A phenylalanine on a helix, with nonpolar side chains and lysines for neighbors, is the most distinctive residue of this site. The target is a ribosomal protein eL8/eL30/eS12/Gadd45 domain-containing protein from Clostridia.

Target sequence: MRLTFLTLMGFAKKANKIVYGMSNCQNAVRKDKAKLVIITADAGKNRKKIIRECQSLNIPFLEYGNKDLFLRSIGNPACYWAVLSQGIAVELMREFEKEKVRDKPKWGD

The starting design is a 93-residue minibinder: DPLIELVGRHVLELEGEGITKDDIADRVRGVFLRALRYVSDNFDEDDLIRLIMTFDIKVNGKPVADRTIVLDVNDESLHDNFLDQLRDLLASI

Co-folded model of the target and the binder:
Amino acid sequence: MRLTFLTLMGFAKKANKIVYGMSNCQNAVRKDKAKLVIITADAGKNRKKIIRECQSLNIPFLEYGNKDLFLRSIGNPACYWAVLSQGIAVELMREFEKEKVRDKPKWGD
Amino acid sequence: DPLIELVGRHVLELEGEGITKDDIADRVRGVFLRALRYVSDNFDEDDLIRLIMTFDIKVNGKPVADRTIVLDVNDESLHDNFLDQLRDLLASI
């Protein structure tokens, strides 16, 4: 088994350090529990609201994958995810940058 | 195939008011994930790797744990095994 963005997300789920869905993610951001917010490419216009909240609170966010990818890999078809562990969030951001630099992204693949 | 043992001692010093077990857990998780990254970067998937991680943990200068977590990286239950051992470590504090 090798370290990837999706294996780290799976670890976050097993560790109970992840929430999903717009309401849950906004609550985690507003309570300063979110350490990283992940938004899928197919998220709707409400993404602007959570991004502004993250920016105002200096919470990092990134755009990764789509709803179908998370359904198949993690078991939940959500467009908004919040990671509640700093240790996991750091490694997710590192893996995100590694995958982005090595490969040109194909959204929806 | 030969078993490769990666042995490390990790001194974790946490300072401040209101240090919780969750703070300690986050530090230990960070070490585990960095160790996995090291394995991923430096060994082949076919290599049989055992992580032997000793955690010497101090909170505000006082020792609170000195525990070893042993994991086989090739085990399908790697993450569950780590979380179980982390839970045991935290229970000992």

Nothing here is measured in a lab: both the structures and the effect of each mutation are computed.

That phenylalanine is target F11, and at the start it meets R29, F32 and L33 from the binder's first helix and H79, F82 and L83 from its second. Around them, binder D22, R37, D41 and D80 form salt bridges with target K17, E91, K98 and K14, respectively. Each variant is made from, and compared with, the best design so far.

## Variant 1: R37Q

R37Q makes predicted affinity much lower. On the first helix, binder R37 pairs with target E91 and lies against target L3 and R94, despite sharing R94's positive charge. With glutamine, the binder cannot be placed reliably. The salt bridge and arginine's long reach probably outweigh any repulsion, and R37 stays.

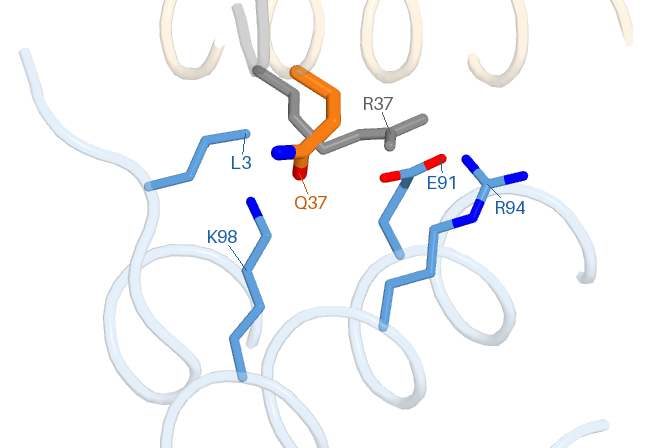
R37Q is shown with the old side chain in gray, the new one in orange, and target L3, E91, R94 and K98 in blue. In every panel, a dashed line is a polar contact in that particular model; some don't hold up in repeat predictions, and the text doesn't count them.

## Variant 2: D22Y

With D22Y, predicted affinity falls sharply. Binder D22, also on the first helix, forms a salt bridge with target K17, whereas the tyrosine variant yields no dependable model of the complex. Lost charge, added bulk or both could be responsible, and the mutation is dropped.

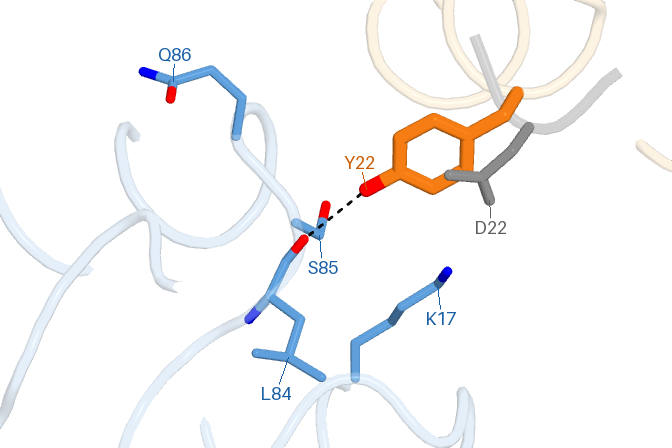
D22Y is shown beside target K17, L84, S85 and Q86.

## Variant 3: S77N

S77N raises predicted affinity and is carried forward. Neither serine nor asparagine at this binder loop position touches the target consistently, so the contacts do not explain the gain.

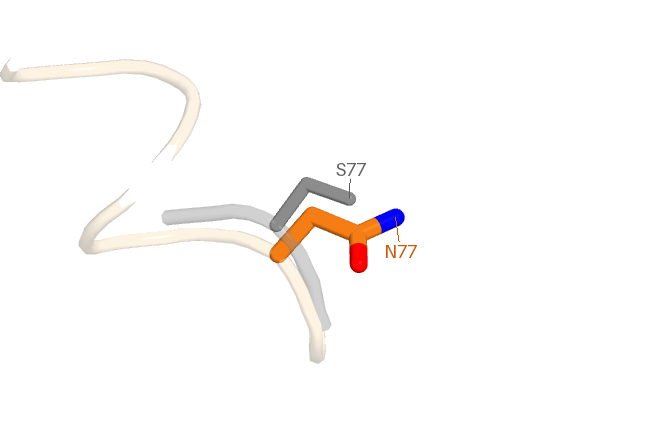
S77N is shown with no target residue near enough to draw.

## Variant 4: H79F

H79F gives much higher predicted affinity and joins S77N in the best design so far. On the binder's second helix, histidine touches only target F11. Phenylalanine keeps that contact and also reaches target M1, T7 and K14, while binder L36 now rests against target L3. The larger, nonpolar ring probably suits a surface formed by an aromatic ring, a methionine and the carbon portions of threonine and lysine.

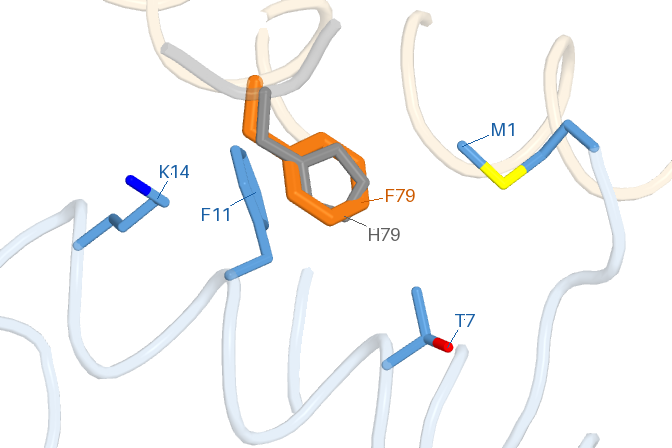
H79F is shown among target M1, T7, F11 and K14.

## Variant 5: I69M

I69M leaves predicted affinity about the same and is not kept. On the binder's third strand, neither the branched isoleucine nor the more flexible methionine has a lasting contact with the target.

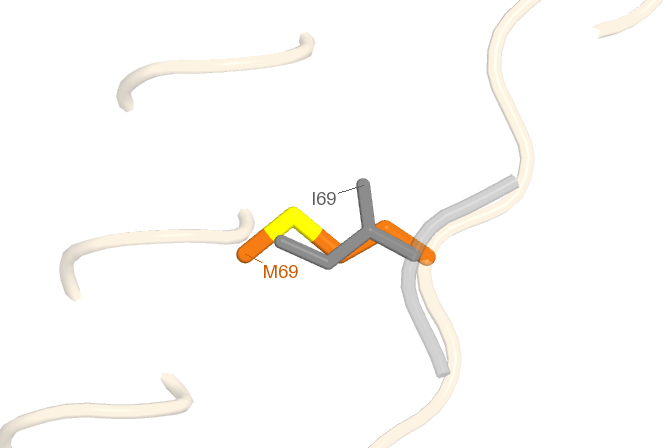
I69M is shown with no target residue in drawing range.

## Variant 6: Y38F

After Y38F, predicted affinity is essentially unchanged. Although it follows R37 on the binder's first helix, this position does not engage the target with either ring. The hydroxyl appears dispensable, but tyrosine remains.

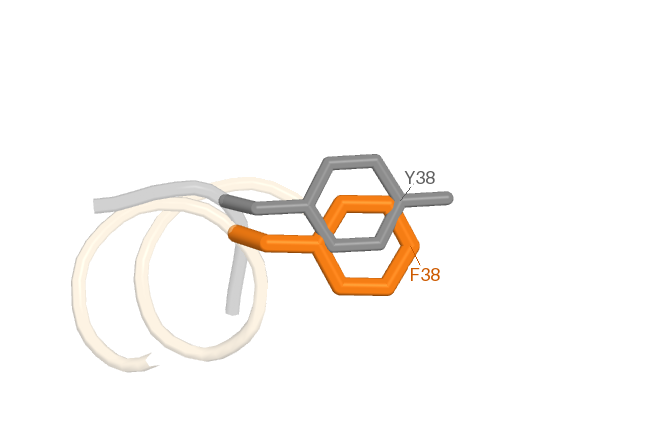
Y38F is shown without target residues, as none is close enough.

## Variant 7: D22Q

D22Q brings a large drop in predicted affinity and is discarded. Binder Q22 still reaches target K17, but through a hydrogen bond in place of aspartate's salt bridge. Since both glutamine and tyrosine fare badly here, the negative charge is probably what matters.

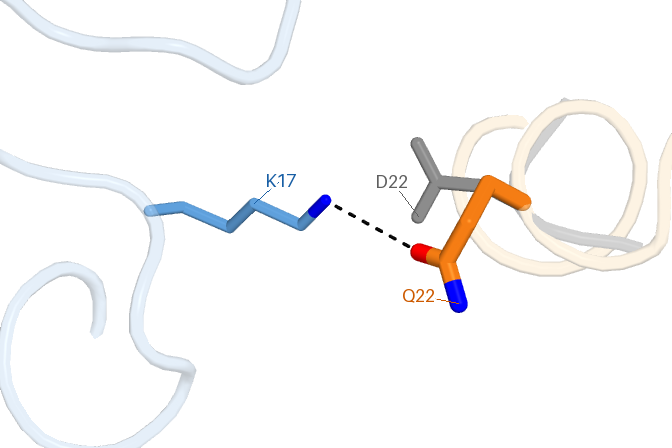
D22Q is shown next to target K17.

## Variant 8: E45D

E45D has little effect on predicted affinity. In a binder loop, E45 leans against target R2, while the shorter aspartate only grazes target M1 and R2. That packing seems to contribute little, though the role of the charge is untested. E45 stays.

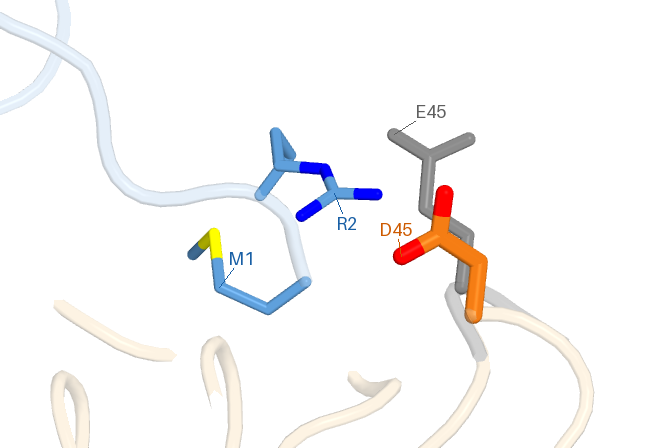
E45D is shown near target M1 and R2.

## Variant 9: F82M

With F82M, predicted affinity holds about level. Both side chains reach from the binder's second helix to target F11, suggesting that this contact needs nonpolar surface more than an aromatic ring. The design keeps F82.

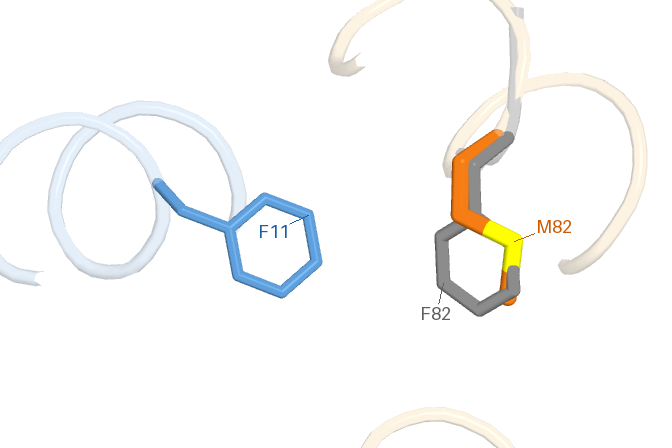
F82M is shown alongside target F11.

## Variant 10: L83W

L83W sends predicted affinity far lower and is set aside. Binder L83, on the second helix, nestles against target F11, K14 and A15. With tryptophan, no trustworthy arrangement of the complex emerges. A likely reason is that its double ring is too large for the space leucine fills.

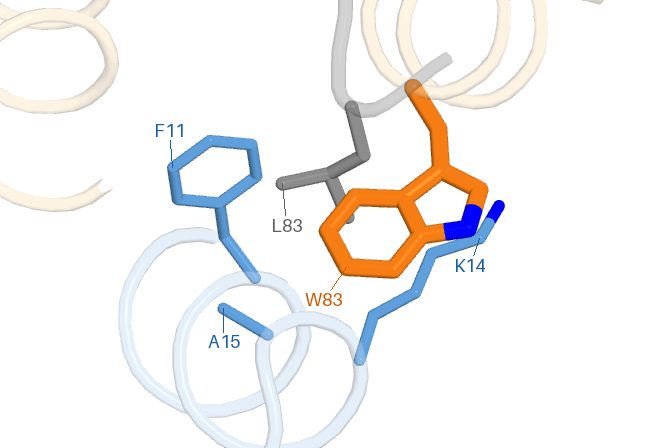
L83W is shown with target F11, K14 and A15.

## Variant 11: F79A

F79A lowers predicted affinity. Binder A79 still touches target F11 but loses phenylalanine's contacts with target M1, T7 and K14. This supports the idea that the ring helps by covering a broader patch, and F79 is retained.

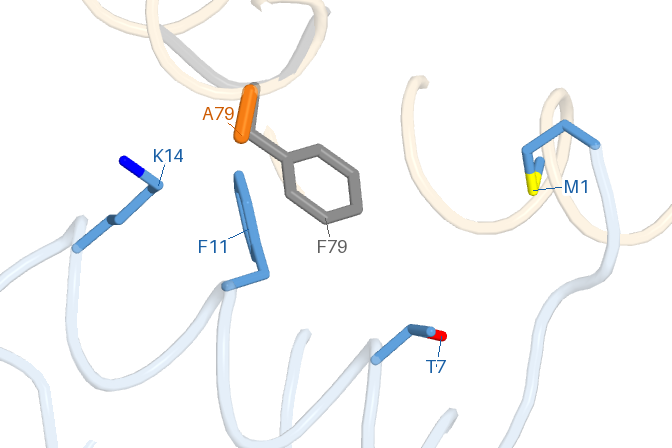
F79A is shown amid target M1, T7, F11 and K14.

## Variant 12: R29I

With R29I, predicted affinity is higher, and the mutation enters the best design so far. On the first helix, binder R29 lies against target F11 and K17, putting like charges close together. Isoleucine keeps the F11 contact and adds target I88, while binder L78 regains its starting contact with target M1. Relief of repulsion and better nonpolar packing may both help, and this variant cannot separate them.

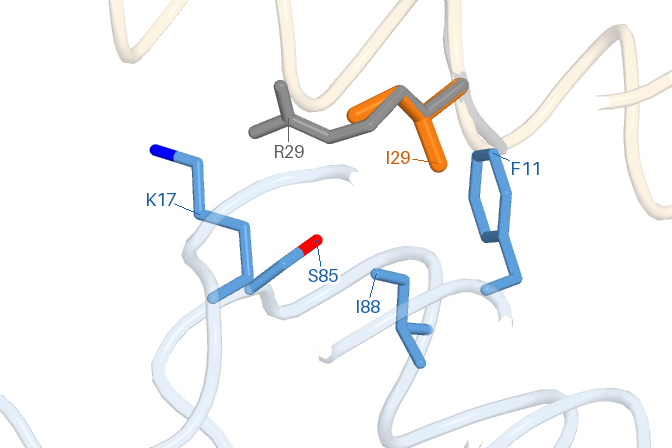
R29I is shown beside target F11, K17, S85 and I88.

## Variant 13: D84E

D84E makes no appreciable difference to predicted affinity and is not adopted. It lengthens an acidic side chain on the binder's second helix, but neither version maintains contact with the target.

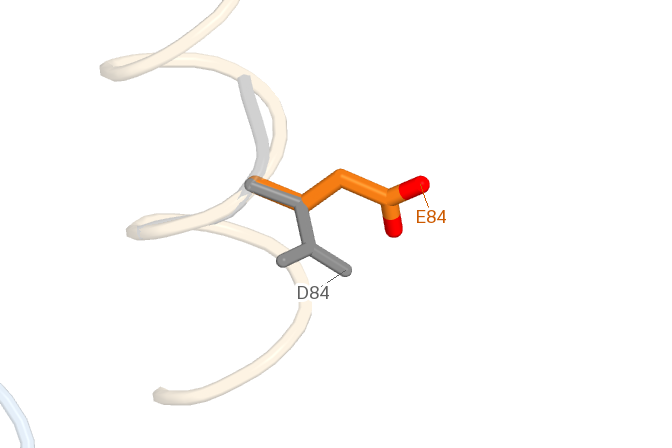
D84E is shown with no target residue close enough to include.

## Variant 14: D26Y

For D26Y, predicted affinity is much lower. On the first helix, binder D26 sits against target S85 and forms a hydrogen bond with it. With tyrosine, the binder's placement becomes uncertain, perhaps because a bulky ring cannot reproduce this short polar contact. D26 stays.

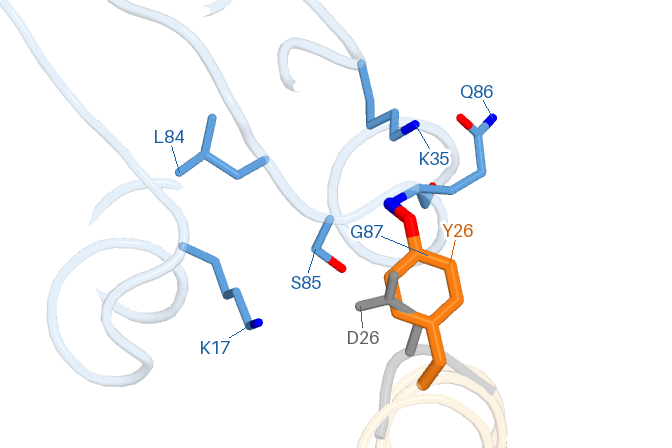
D26Y is shown with target K17, K35, L84, S85, Q86 and G87.

## Variant 15: D26A

D26A also lowers predicted affinity steeply and is rejected. Binder A26 loses the hydrogen bond to target S85 and has no persistent contact in its place. Alanine is unlikely to crowd anything, so losing aspartate's polar interaction is the simplest explanation for both results at this position.

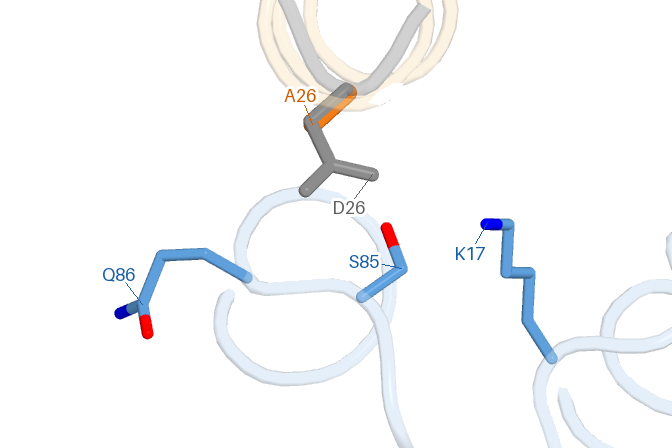
D26A is shown near target K17, S85 and Q86.

## Variant 16: F79H

F79H, a return to the starting residue, gives lower predicted affinity. In the best design so far, binder F79 touches target M1, T7 and F11, while histidine reaches only F11. As with alanine, reduced coverage probably explains the loss, and phenylalanine remains.

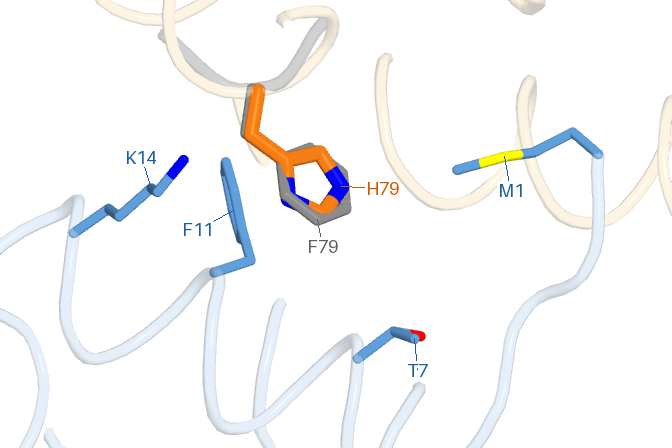
F79H is shown next to target M1, T7, F11 and K14.

## Variant 17: R34N

R34N results in lower predicted affinity and is not kept. On the first helix, binder R34 only brushes target E91, and asparagine is similarly marginal against target E91 and R94. Longer-range attraction between arginine and E91 might matter, but such faint contacts do not explain the result.

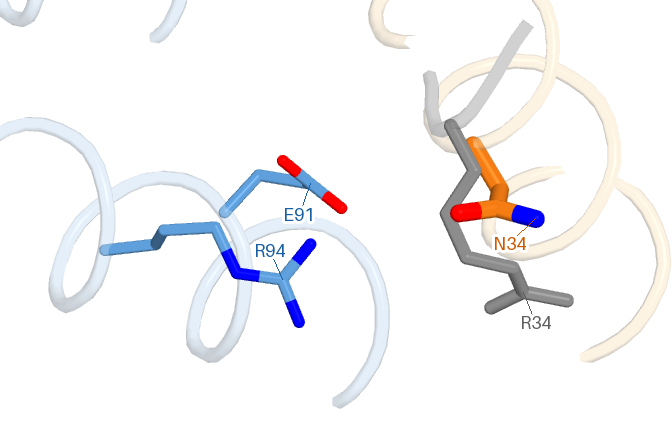
R34N is shown with target E91 and R94.

## The final design

The best design overall carries R29I, S77N and H79F, and its predicted affinity is much higher than the starting design's.

Final sequence: DPLIELVGRHVLELEGEGITKDDIADRVIGVFLRALRYVSDNFDEDDLIRLIMTFDIKVNGKPVADRTIVLDVNDENLFDNFLDQLRDLLASI

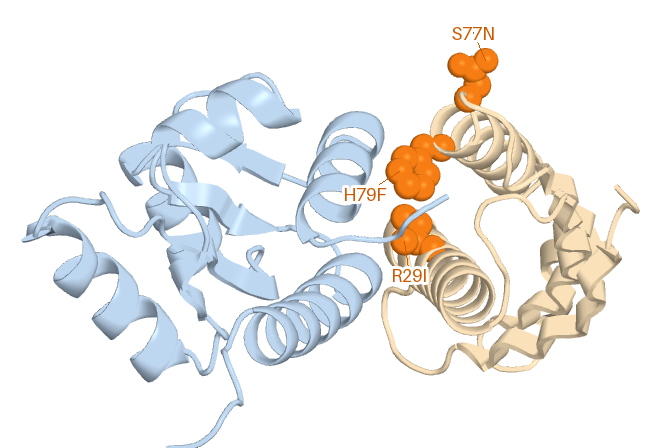
The whole final complex is shown with the target in pale blue, the binder in pale orange, and side chains that differ from the start as orange spheres.

## What this target wants

The predictions favor a nonpolar cluster around target F11, supplied by binder I29, F32, L33, F79, F82 and L83. Position 79 does best with a phenylalanine that also reaches target M1 and T7, and position 29 with an uncharged, branched side chain that reaches target I88. Position 82 tolerates methionine, while position 83 favors leucine over the much larger tryptophan.

Around this cluster, they favor specific polar partners: binder D22 for target K17, binder D26 for target S85, and binder R37 for target E91. Binder R34 and N77 are also preferred, for unclear reasons. Binder D41 and D80 form salt bridges with target K98 and K14, but like binder F32 and L33, they are untested by mutation.

The modelled outcomes argue against neutralizing binder D22, D26, R34 or R37, shrinking F79, crowding position 83, or placing arginine at position 29 beside target K17.